Scientist: The target is a response regulator receiver protein from Spirosoma, possibly just one domain of it: MRQATNPLIYVVDDDPYHLELVNYIFRRYHAHCKLRCFNDGTDMLFHLTHQLDRQLPNLILLDWNMPVMAGNHVLELLRMDSQWQSIPVVVLSNSEVDKDRARSYHLGGRAFIAKAETLQELIDTIALILELWLA

The starting binder is a nanobody: DVQLVESGGGLVQPGGSLRLSCAASGDISGLISMGWYRQAPGKQRELVATITGGGSTEYADSVKGRFTISRDNAKNTVYLQMNSLRPEDTAVYYCNAIIKLTKYLDVNYWGQGTLVTVSS

This is the structural model for those sequences.
């Protein structure tokens, strides 16, 4: 099976520090991936609706706790479209609330990342996620 | 690598019963829960029932009292007993398993689904 040459990853997170951290990890350890960062779920959905990348992302990393458009609302909108509902969505949360994890899975989330304690733990977790869905 | 295989779907008359099975294979040592979801044509996938590793169950209101989820730990298999079936229960039924892979990551695995048709 041939691996995609330039997997496209969307990251949605309203915290610019978190976006910078994820961007650093991809540039340093996964430079073959094309990473597109959004600070708002609405902007990501605009990108999908107008097909601005001429392909669907292979994976979406979605922050759960966003003030403008919460992660649950983004998941609800993604599953309304037959093509978008097939995109794997990995939910990230700074919250340790178990109900957020269960709710994300009920809405179609494929994986859940709890708050990592160190940069290395986040690096390892992202590597595993990419192996699971982009191998 | 975790795989889930559903079976037991089919055609049944209203008021009838079916028992669905979902066999899990692979490394399930981190199992948090297993469950059943369903998706009718043109509708969103919805929760039907879940069962945790400790045996706690939850049911959607629409199936409460008619459906029972259970698990056979020796066979790594979860069952859905569906009684008093109605035409609105017609859907593809999907098994899922939520598995903790690391301290920070859990993953929701899905089967391919089994069709249940309730029709006279």
């Amino acid at each position: 099976m041939r691996q995609a040459t330039n997997p496209l990853i969307y990251v949605v997170d309203d915290d610019p520090y978190h976006l910078e951290l994820v961007n650093y990890i991809f540039r340093r350890y996964h430079a073959h991936c094309k990473l597109r960062c959004f600070n708002d779920g609405t902007d990501m959905l605009f990108h999908l609706t107008h097909q601005l990348d001429r392909q669907l992302p292979n994976l979406i990393l979605l922050d759960w706790n966003m003030p403008v458009m919460a992660g649950n609302h983004v998941l609800e909108l993604l599953r309304m479209d037959s093509q978008w509902q097939s995109i794997p969505v990995v939910v990230l949360s700074n919250s340790e609330v178990d109900k957020d994890r269960a709710r994300s899975y009920h809405l179609g989330g494929r994986a859940f990342i709890a708050k990592a304690e160190t940069l290395q733990e986040l690096i390892d977790t992202i590597a595993l996620i990419l192996e699971l869905w982009l191998a | 690598d975790v795989q889930l295989v559903e079976s037991g779907g089919g055609l049944v008359q209203p008021g009838g019963s079916l028992r669905l099975s979902c066999a899990a294979s692979g490394d399930i040592s981190g199992l948090i829960s297993m469950g059943w979801y369903r998706q009718a044509p043109g509708k969103q996938r919805e929760l039907v029932a879940t069962i945790t590793g400790g045996g706690s169950t939850e049911y959607a209101d629409s199936v409460k009292g008619r459906f029972t989820i259970s698990r056979d730990n020796a066979k790594n298999t979860v069952y859905l007993q569906m009684n008093s079936l109605r035409p609105e229960d017609t859907a593809v039924y999907y098994c899922n398993a939520i598995i903790k892979l690391t301290k920070y990551l859990d993953v929701n695995y899905w089967g391919q689904g089994t069709l249940v048709t309730v029709s006279s």

Where do they meet?

Colleague: The binder's CDR3 loop runs along the target strand Ala111 to Ile113 and its neighboring helices, while framework residues reach target Arg79 and His106. Numbering is sequential along each chain, not an antibody scheme. All structures and outcomes here are computed, not measured. Each trial makes substitutions in the parent sequence, the best binder so far.

Scientist: Trial 1 makes Y104W and L105E. Binder Tyr104 pairs backbones with target Ala114 and hydrogen-bonds to Glu117 and Glu121, while Leu105 rests on target Thr125, Leu128 and Ile129. What happens?

Colleague: The pair is predicted to impair binding severely, leaving no reliable pose. Burying glutamate in that greasy patch is probably costly, though the larger tryptophan may contribute.

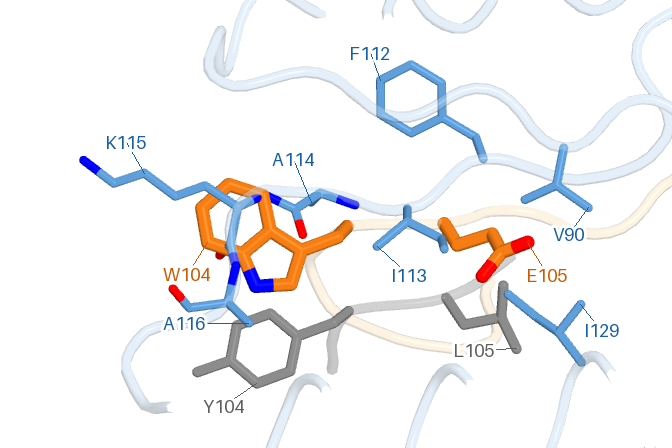
Y104W and L105E overlaid on the parent pose near target Ala114 and Ile129, with old side chains gray, new ones orange and target residues blue. Here and below, any dashes link polar atoms that lie close in one sampled model; a bond that most other predictions lack is treated as absent in the text.

Scientist: Trial 2 combines L101F, K103M, Y104M and N108H. Besides Tyr104's contacts, Leu101 touches target Leu128, Lys103 forms a salt bridge with target Glu117, and Asn108 pairs backbones with target Arg110.

Colleague: It underperforms badly in silico, and its placement is uncertain. Methionines cannot replace the salt bridge or tyrosine's hydroxyl, but no single cause is isolated.

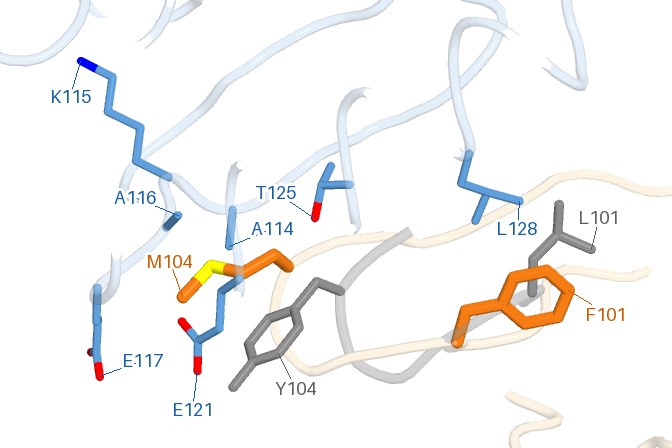
Y104M and L101F near target Glu117, Glu121 and Leu128.

Scientist: What about trial 3, with T102L, K103R, L105V and Y109T? Thr102 and Tyr109 only graze target Leu128 and Leu132, respectively; Lys103 holds the salt bridge and Leu105 the hydrophobic patch.

Colleague: Predicted binding is much impaired, with no settled pose. Arginine keeps the charge and valine may fall short of the patch, but any of these substitutions could matter.

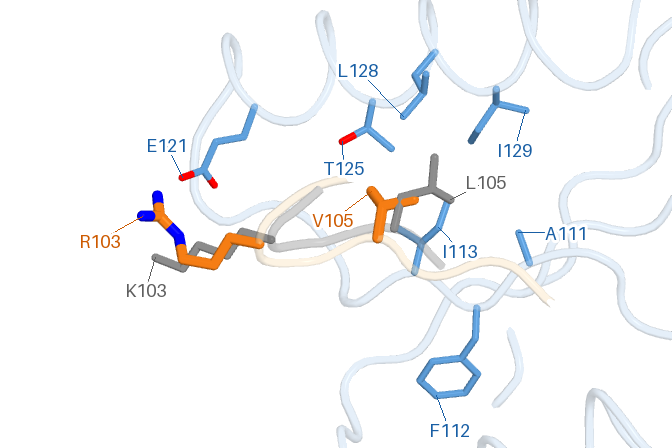
L105V and K103R near target Glu121, Leu128 and Ile129.

Scientist: Trial 4 brings L101I, L105D, V107T and Y109F. Both leucines touch target Leu128, Val107 lies against target Ala111 and Trp133, and Tyr109 skims target Leu132.

Colleague: This falls far below the parent sequence in silico, without a dependable structure. Aspartate facing hydrophobic side chains is my main suspect, though it isn't tested alone.

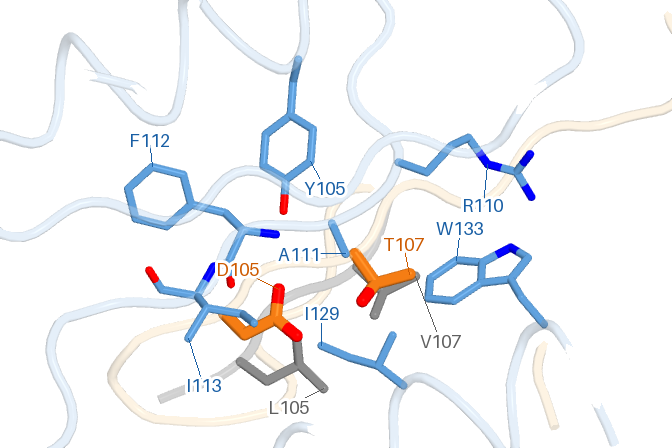
L105D and V107T overlaid on the parent pose near target Ala111, Ile129 and Trp133.

Scientist: Trial 5 is L105P alone, replacing the leucine against target Thr125, Leu128 and Ile129.

Colleague: That is predicted to impair binding sharply, and no clear pose emerges. Proline has less reach and constrains the backbone, so either lost packing or a distorted loop could explain it.

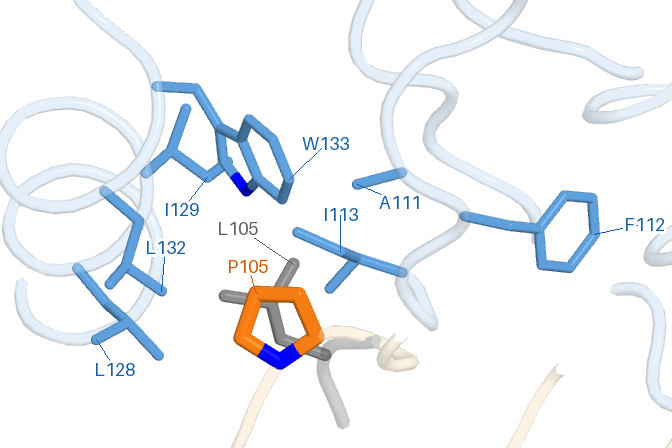
L105P near target Ile113, Leu128 and Ile129.

Scientist: And trial 6, K103G, at the lysine paired with target Glu117?

Colleague: It underperforms heavily in silico, with no trustworthy placement. Glycine removes the charge and adds flexibility, so the lysine may help through attraction, loop shape or both.

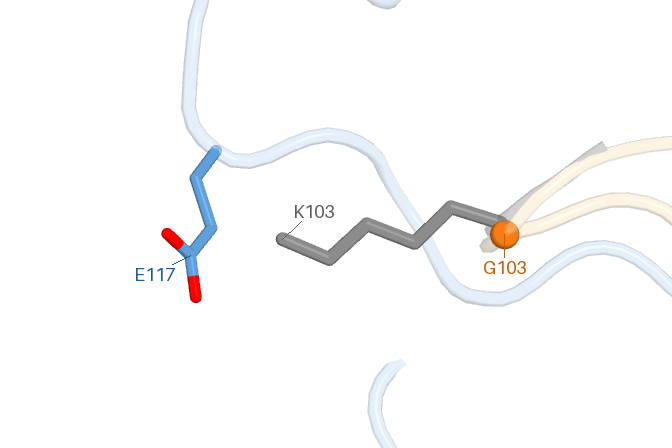
K103G beside target Glu117.

Scientist: Trial 7 pairs Y104D with V107Y. The tyrosine hydrogen-bonds to target Glu117 and Glu121, and the valine contacts target Ala111 and Trp133.

Colleague: Binding is predicted to be greatly impaired, and the complex is poorly defined. Aspartate may be repelled by those glutamates, and a ring may crowd valine's space.

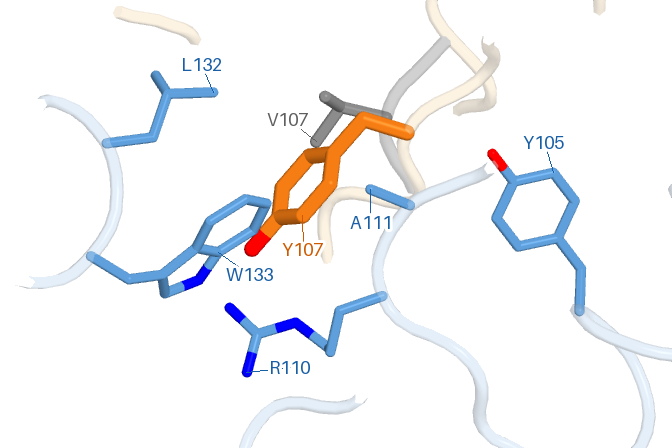
V107Y overlaid on the parent pose near target Ala111 and Trp133.

Scientist: Trial 8 makes I98L, T102P, Y104N and V107Y. Ile98 leans on target Tyr105, Thr102 brushes target Leu128, Tyr104 covers target Lys115 to Glu117, and Val107 meets target Trp133.

Colleague: In silico it underperforms by a wide margin, yielding no convincing pose. Proline could bend the loop and asparagine offers less packing surface, but their effects can't be separated from the others.

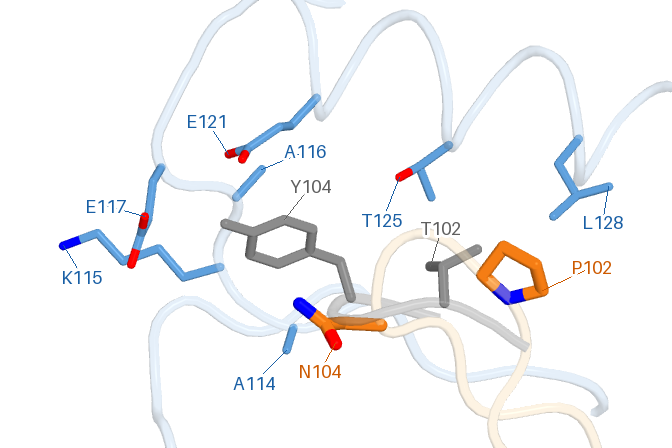
Y104N and T102P overlaid on the parent pose near target Ala114, Glu121 and Leu128.

Scientist: Trial 9 has L101T, T102M, Y104Q and D106E. The first two positions lie by target Leu128, and Tyr104 by target Glu121. Asp106 contacts target Arg101, hydrogen-bonds to Tyr105 and pairs backbones with Phe112.

Colleague: The set is predicted to impair binding drastically, leaving the pose unresolved. Glutamate keeps aspartate's charge, but its length might upset that network; the other substitutions could equally be responsible.

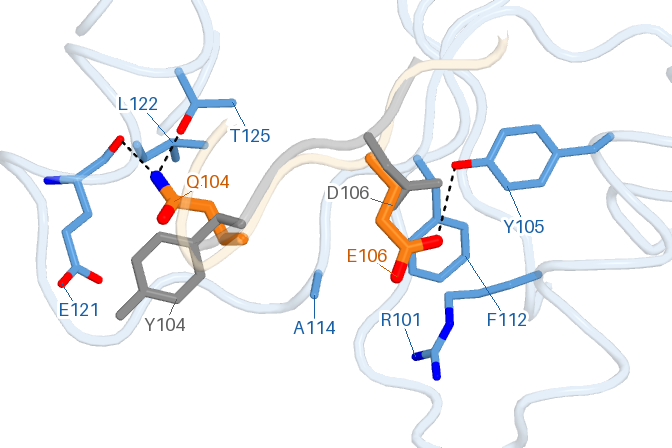
Y104Q and D106E near target Arg101, Tyr105 and Glu121.

Scientist: Trial 10 is Y109F by itself, where the tyrosine grazes target Leu132.

Colleague: Predicted binding is essentially unchanged, and the parent sequence stays. Phenylalanine makes no lasting target contact, so the hydroxyl seems dispensable, and this substitution probably doesn't explain trial 4.

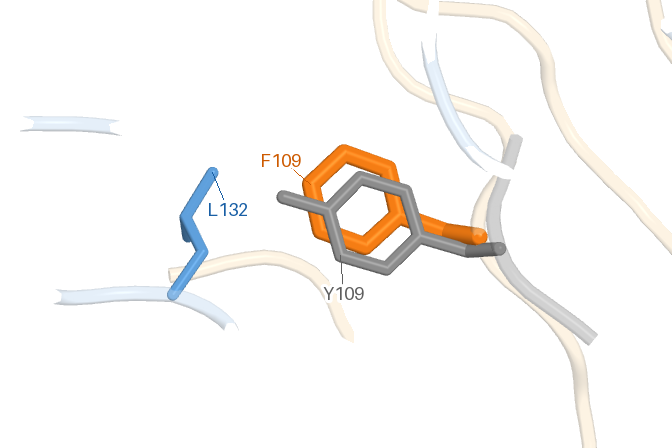
Y109F beside target Leu132.

Scientist: Trial 11 makes K103Y, Y104L, V107L and N108W. The first two old residues bond to target Glu117, Val107 touches target Ala111, and Asn108 lies against target Tyr105 and Arg110.

Colleague: It greatly underperforms in silico, with no credible arrangement. Lysine's charge is gone, as in trial 6, and the added bulk at 107 and 108 may also hurt.

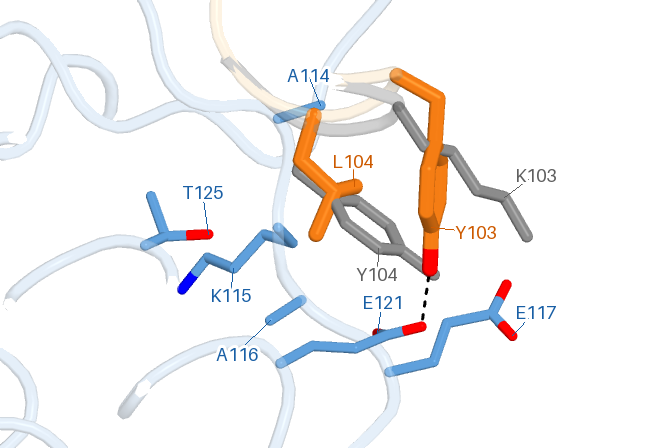
Y104L and K103Y near target Ala116, Glu117 and Glu121.

Scientist: Trial 12 pairs Y104I with N108E. Tyr104 hydrogen-bonds to target Glu117 and Glu121, and Asn108 pairs backbones with target Arg110.

Colleague: This is predicted to improve binding and becomes the parent sequence. Binder Ile104 gives up the glutamate hydrogen bonds but keeps the backbone bond to target Ala114 and gains packing on Ile113 and Thr125. Glu108 retains asparagine's contacts. Snugger hydrophobic packing may help, as may negative charge near target Arg110; neither is isolated.

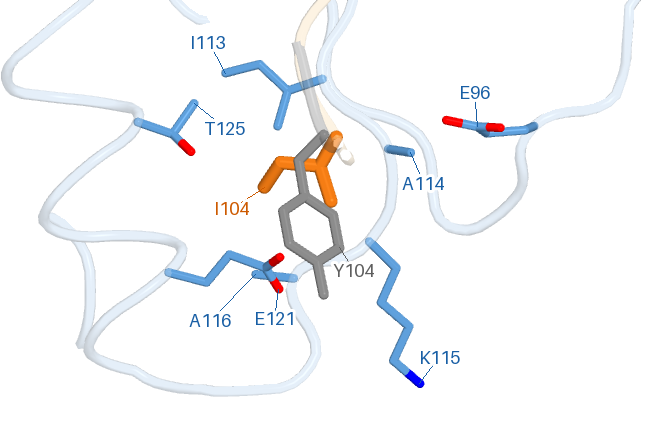
Y104I near target Ile113, Ala114 and Thr125.

Scientist: Trial 13 adds G53S, I98V, L101I and V107S. Gly53, in CDR2, has no persistent contact. Ile98 touches target Tyr105, Leu101 target Leu128, and Val107 target Ala111 and Trp133.

Colleague: It outperforms the parent sequence in silico, and all four carry forward. Ser107 hydrogen-bonds to target Arg110 and, through its backbone, to target Tyr105. Val98 keeps its packing, Ile101 only skims the target, and Ser53 stays clear. Binder Lys103 also gains a salt bridge with target Glu121. The new polar contacts plausibly help, but the credit belongs to the set.

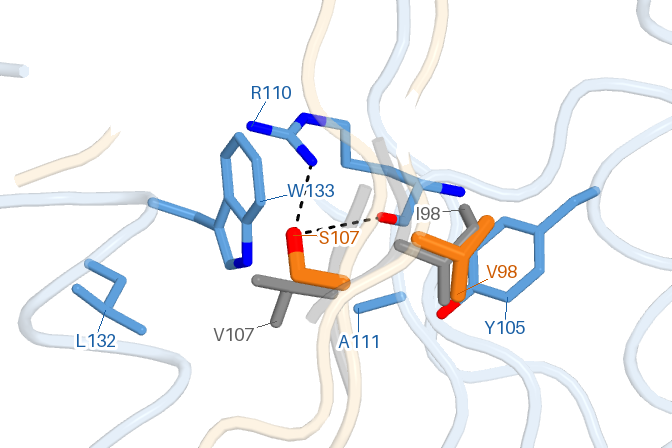
V107S and I98V near target Tyr105, Arg110 and Ala111.

Scientist: Trial 14 is E108D. The glutamate lies against target Tyr105 and Arg110, with backbone bonds to the arginine.

Colleague: The substitution is predicted to improve binding and joins the parent sequence. Asp108 keeps the packing and backbone pairing and adds a salt bridge to target Arg110. The charge is unchanged, so the shorter side chain probably positions it better.

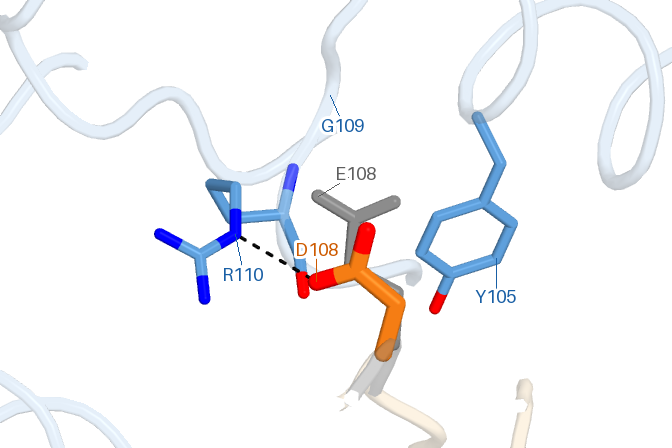
E108D near target Tyr105, Gly109 and Arg110.

Scientist: Trial 15 combines I101F and D108E. Ile101 lightly touches target Leu128 and Leu132, and Asp108 holds target Arg110.

Colleague: The variant underperforms markedly in silico. Phe101 packs against target Leu132 and Trp133, but Glu108 keeps only target Tyr105, losing both salt bridge and backbone pairing. Glutamate maintained that pairing earlier, so the phenylalanine may be shifting the loop.

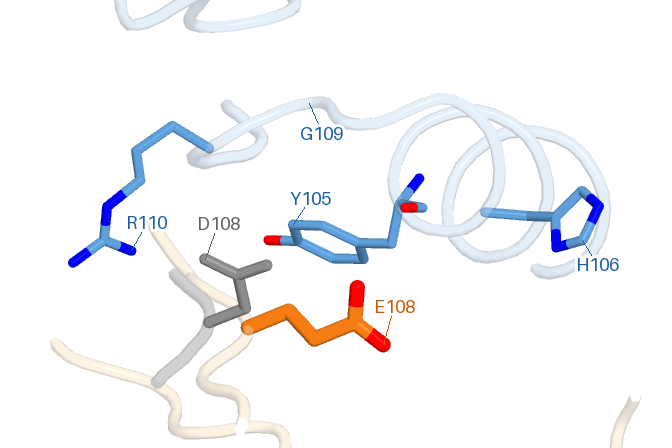
D108E near target Tyr105, His106 and Arg110.

Scientist: Trial 16 makes I104T, L105I, D106N and D108G. Ile104 and Leu105 cover the target surface around Ile113 and Ile129, while the aspartates now form salt bridges with target Arg101 and Arg110.

Colleague: A steep impairment of binding is predicted, with no stable placement. Removing both negative charges while reshaping the hydrophobic pair probably costs too much, though the shares are unknown.

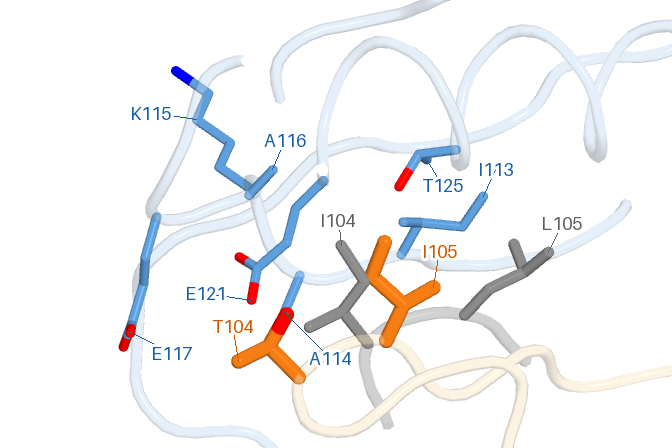
I104T and L105I near target Ile113, Glu121 and Thr125.

Scientist: Trial 17 is D108Y, at the aspartate that bridges to target Arg110 and touches target Tyr105.

Colleague: It underperforms substantially in silico. Tyr108 packs broadly and hydrogen-bonds to target Ser104 and the Arg101 backbone, and binder Ser107 regains a bond to target Arg110. But the salt bridge disappears, as do hydrogen bonds from binder Asp106 to target Tyr105 and binder Gln44 to target Arg79. The ring seems to gain contacts at its neighbors' expense.

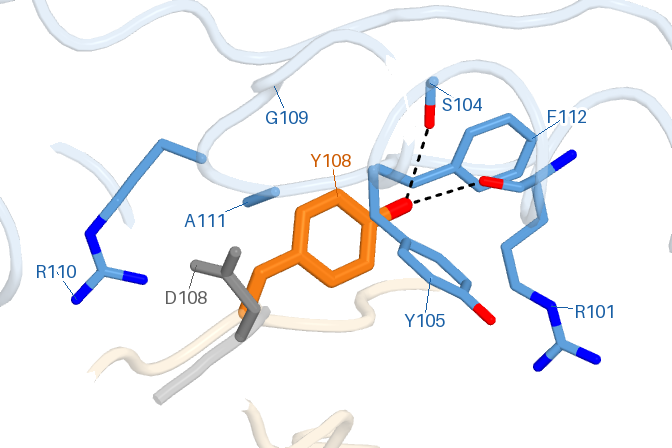
D108Y near target Arg101, Ser104, Tyr105 and Arg110.

Scientist: Trial 18 makes I32L, K100P, D106W and S107E. Ile32, in CDR1, touches target Arg101, and Lys100 sits near that like charge. Asp106 bridges to the same arginine, and Ser107 contacts target Tyr105 and Ala111.

Colleague: This is predicted to impair binding severely, and no pose is convincing. Any relief from removing lysine's repulsion may be outweighed by proline's rigidity or by tryptophan disrupting the aspartate's network.

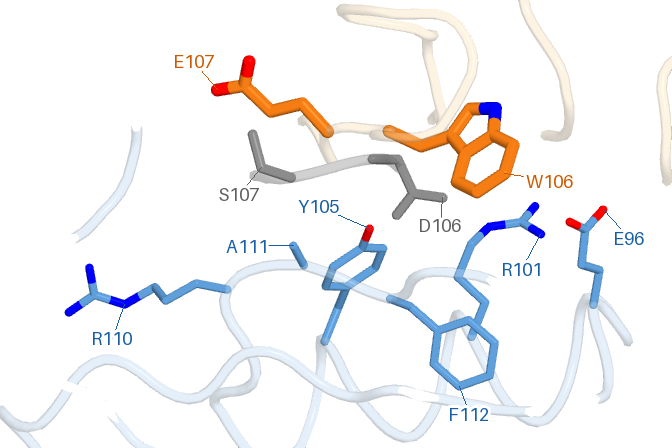
D106W and S107E near target Arg101, Tyr105 and Arg110.

Scientist: Which design is best overall?

Colleague: The one from trial 14, carrying G53S, I98V, L101I, Y104I, V107S and N108D. It far outperforms the starting nanobody in silico, with a confidently modelled interface.

Its sequence is: DVQLVESGGGLVQPGGSLRLSCAASGDISGLISMGWYRQAPGKQRELVATITSGGSTEYADSVKGRFTISRDNAKNTVYLQMNSLRPEDTAVYYCNAVIKITKILDSDYWGQGTLVTVSS

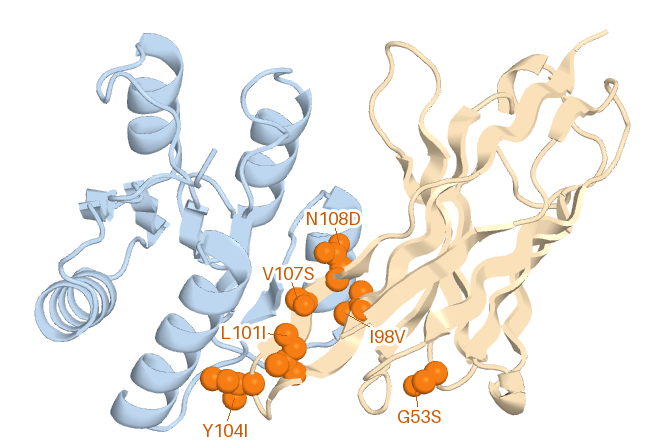
The final complex, with the target pale blue, the binder pale orange and side chains that differ from the start as orange spheres.

Scientist: So what does this target want from a binder?

Colleague: The predictions favor a CDR3 whose backbone pairs with target Arg110, Phe112 and Ala114. Binder positions 104 and 105 suit hydrophobic side chains, here isoleucine and leucine, against target Ile113, Thr125, Leu128 and Ile129. Aspartates at binder 106 and 108 meet target Arg101 and Arg110, with a small serine between them and lysine retained at 103. Binder Val98 supports target Tyr105, while the framework holds target Arg79 and His106.

They disfavor glycine at binder 103, proline at 105, and tyrosine or glutamate in place of Asp108. Acids at 105 and bulky rings at 101, 106 or 107 also look risky, though those appear only alongside other substitutions. Greasiness alone doesn't secure position 104 either, since leucine, methionine and tryptophan occur only in combinations that underperform. Above all, the predictions disfavor added packing that costs the salt bridges and hydrogen bonds already in place.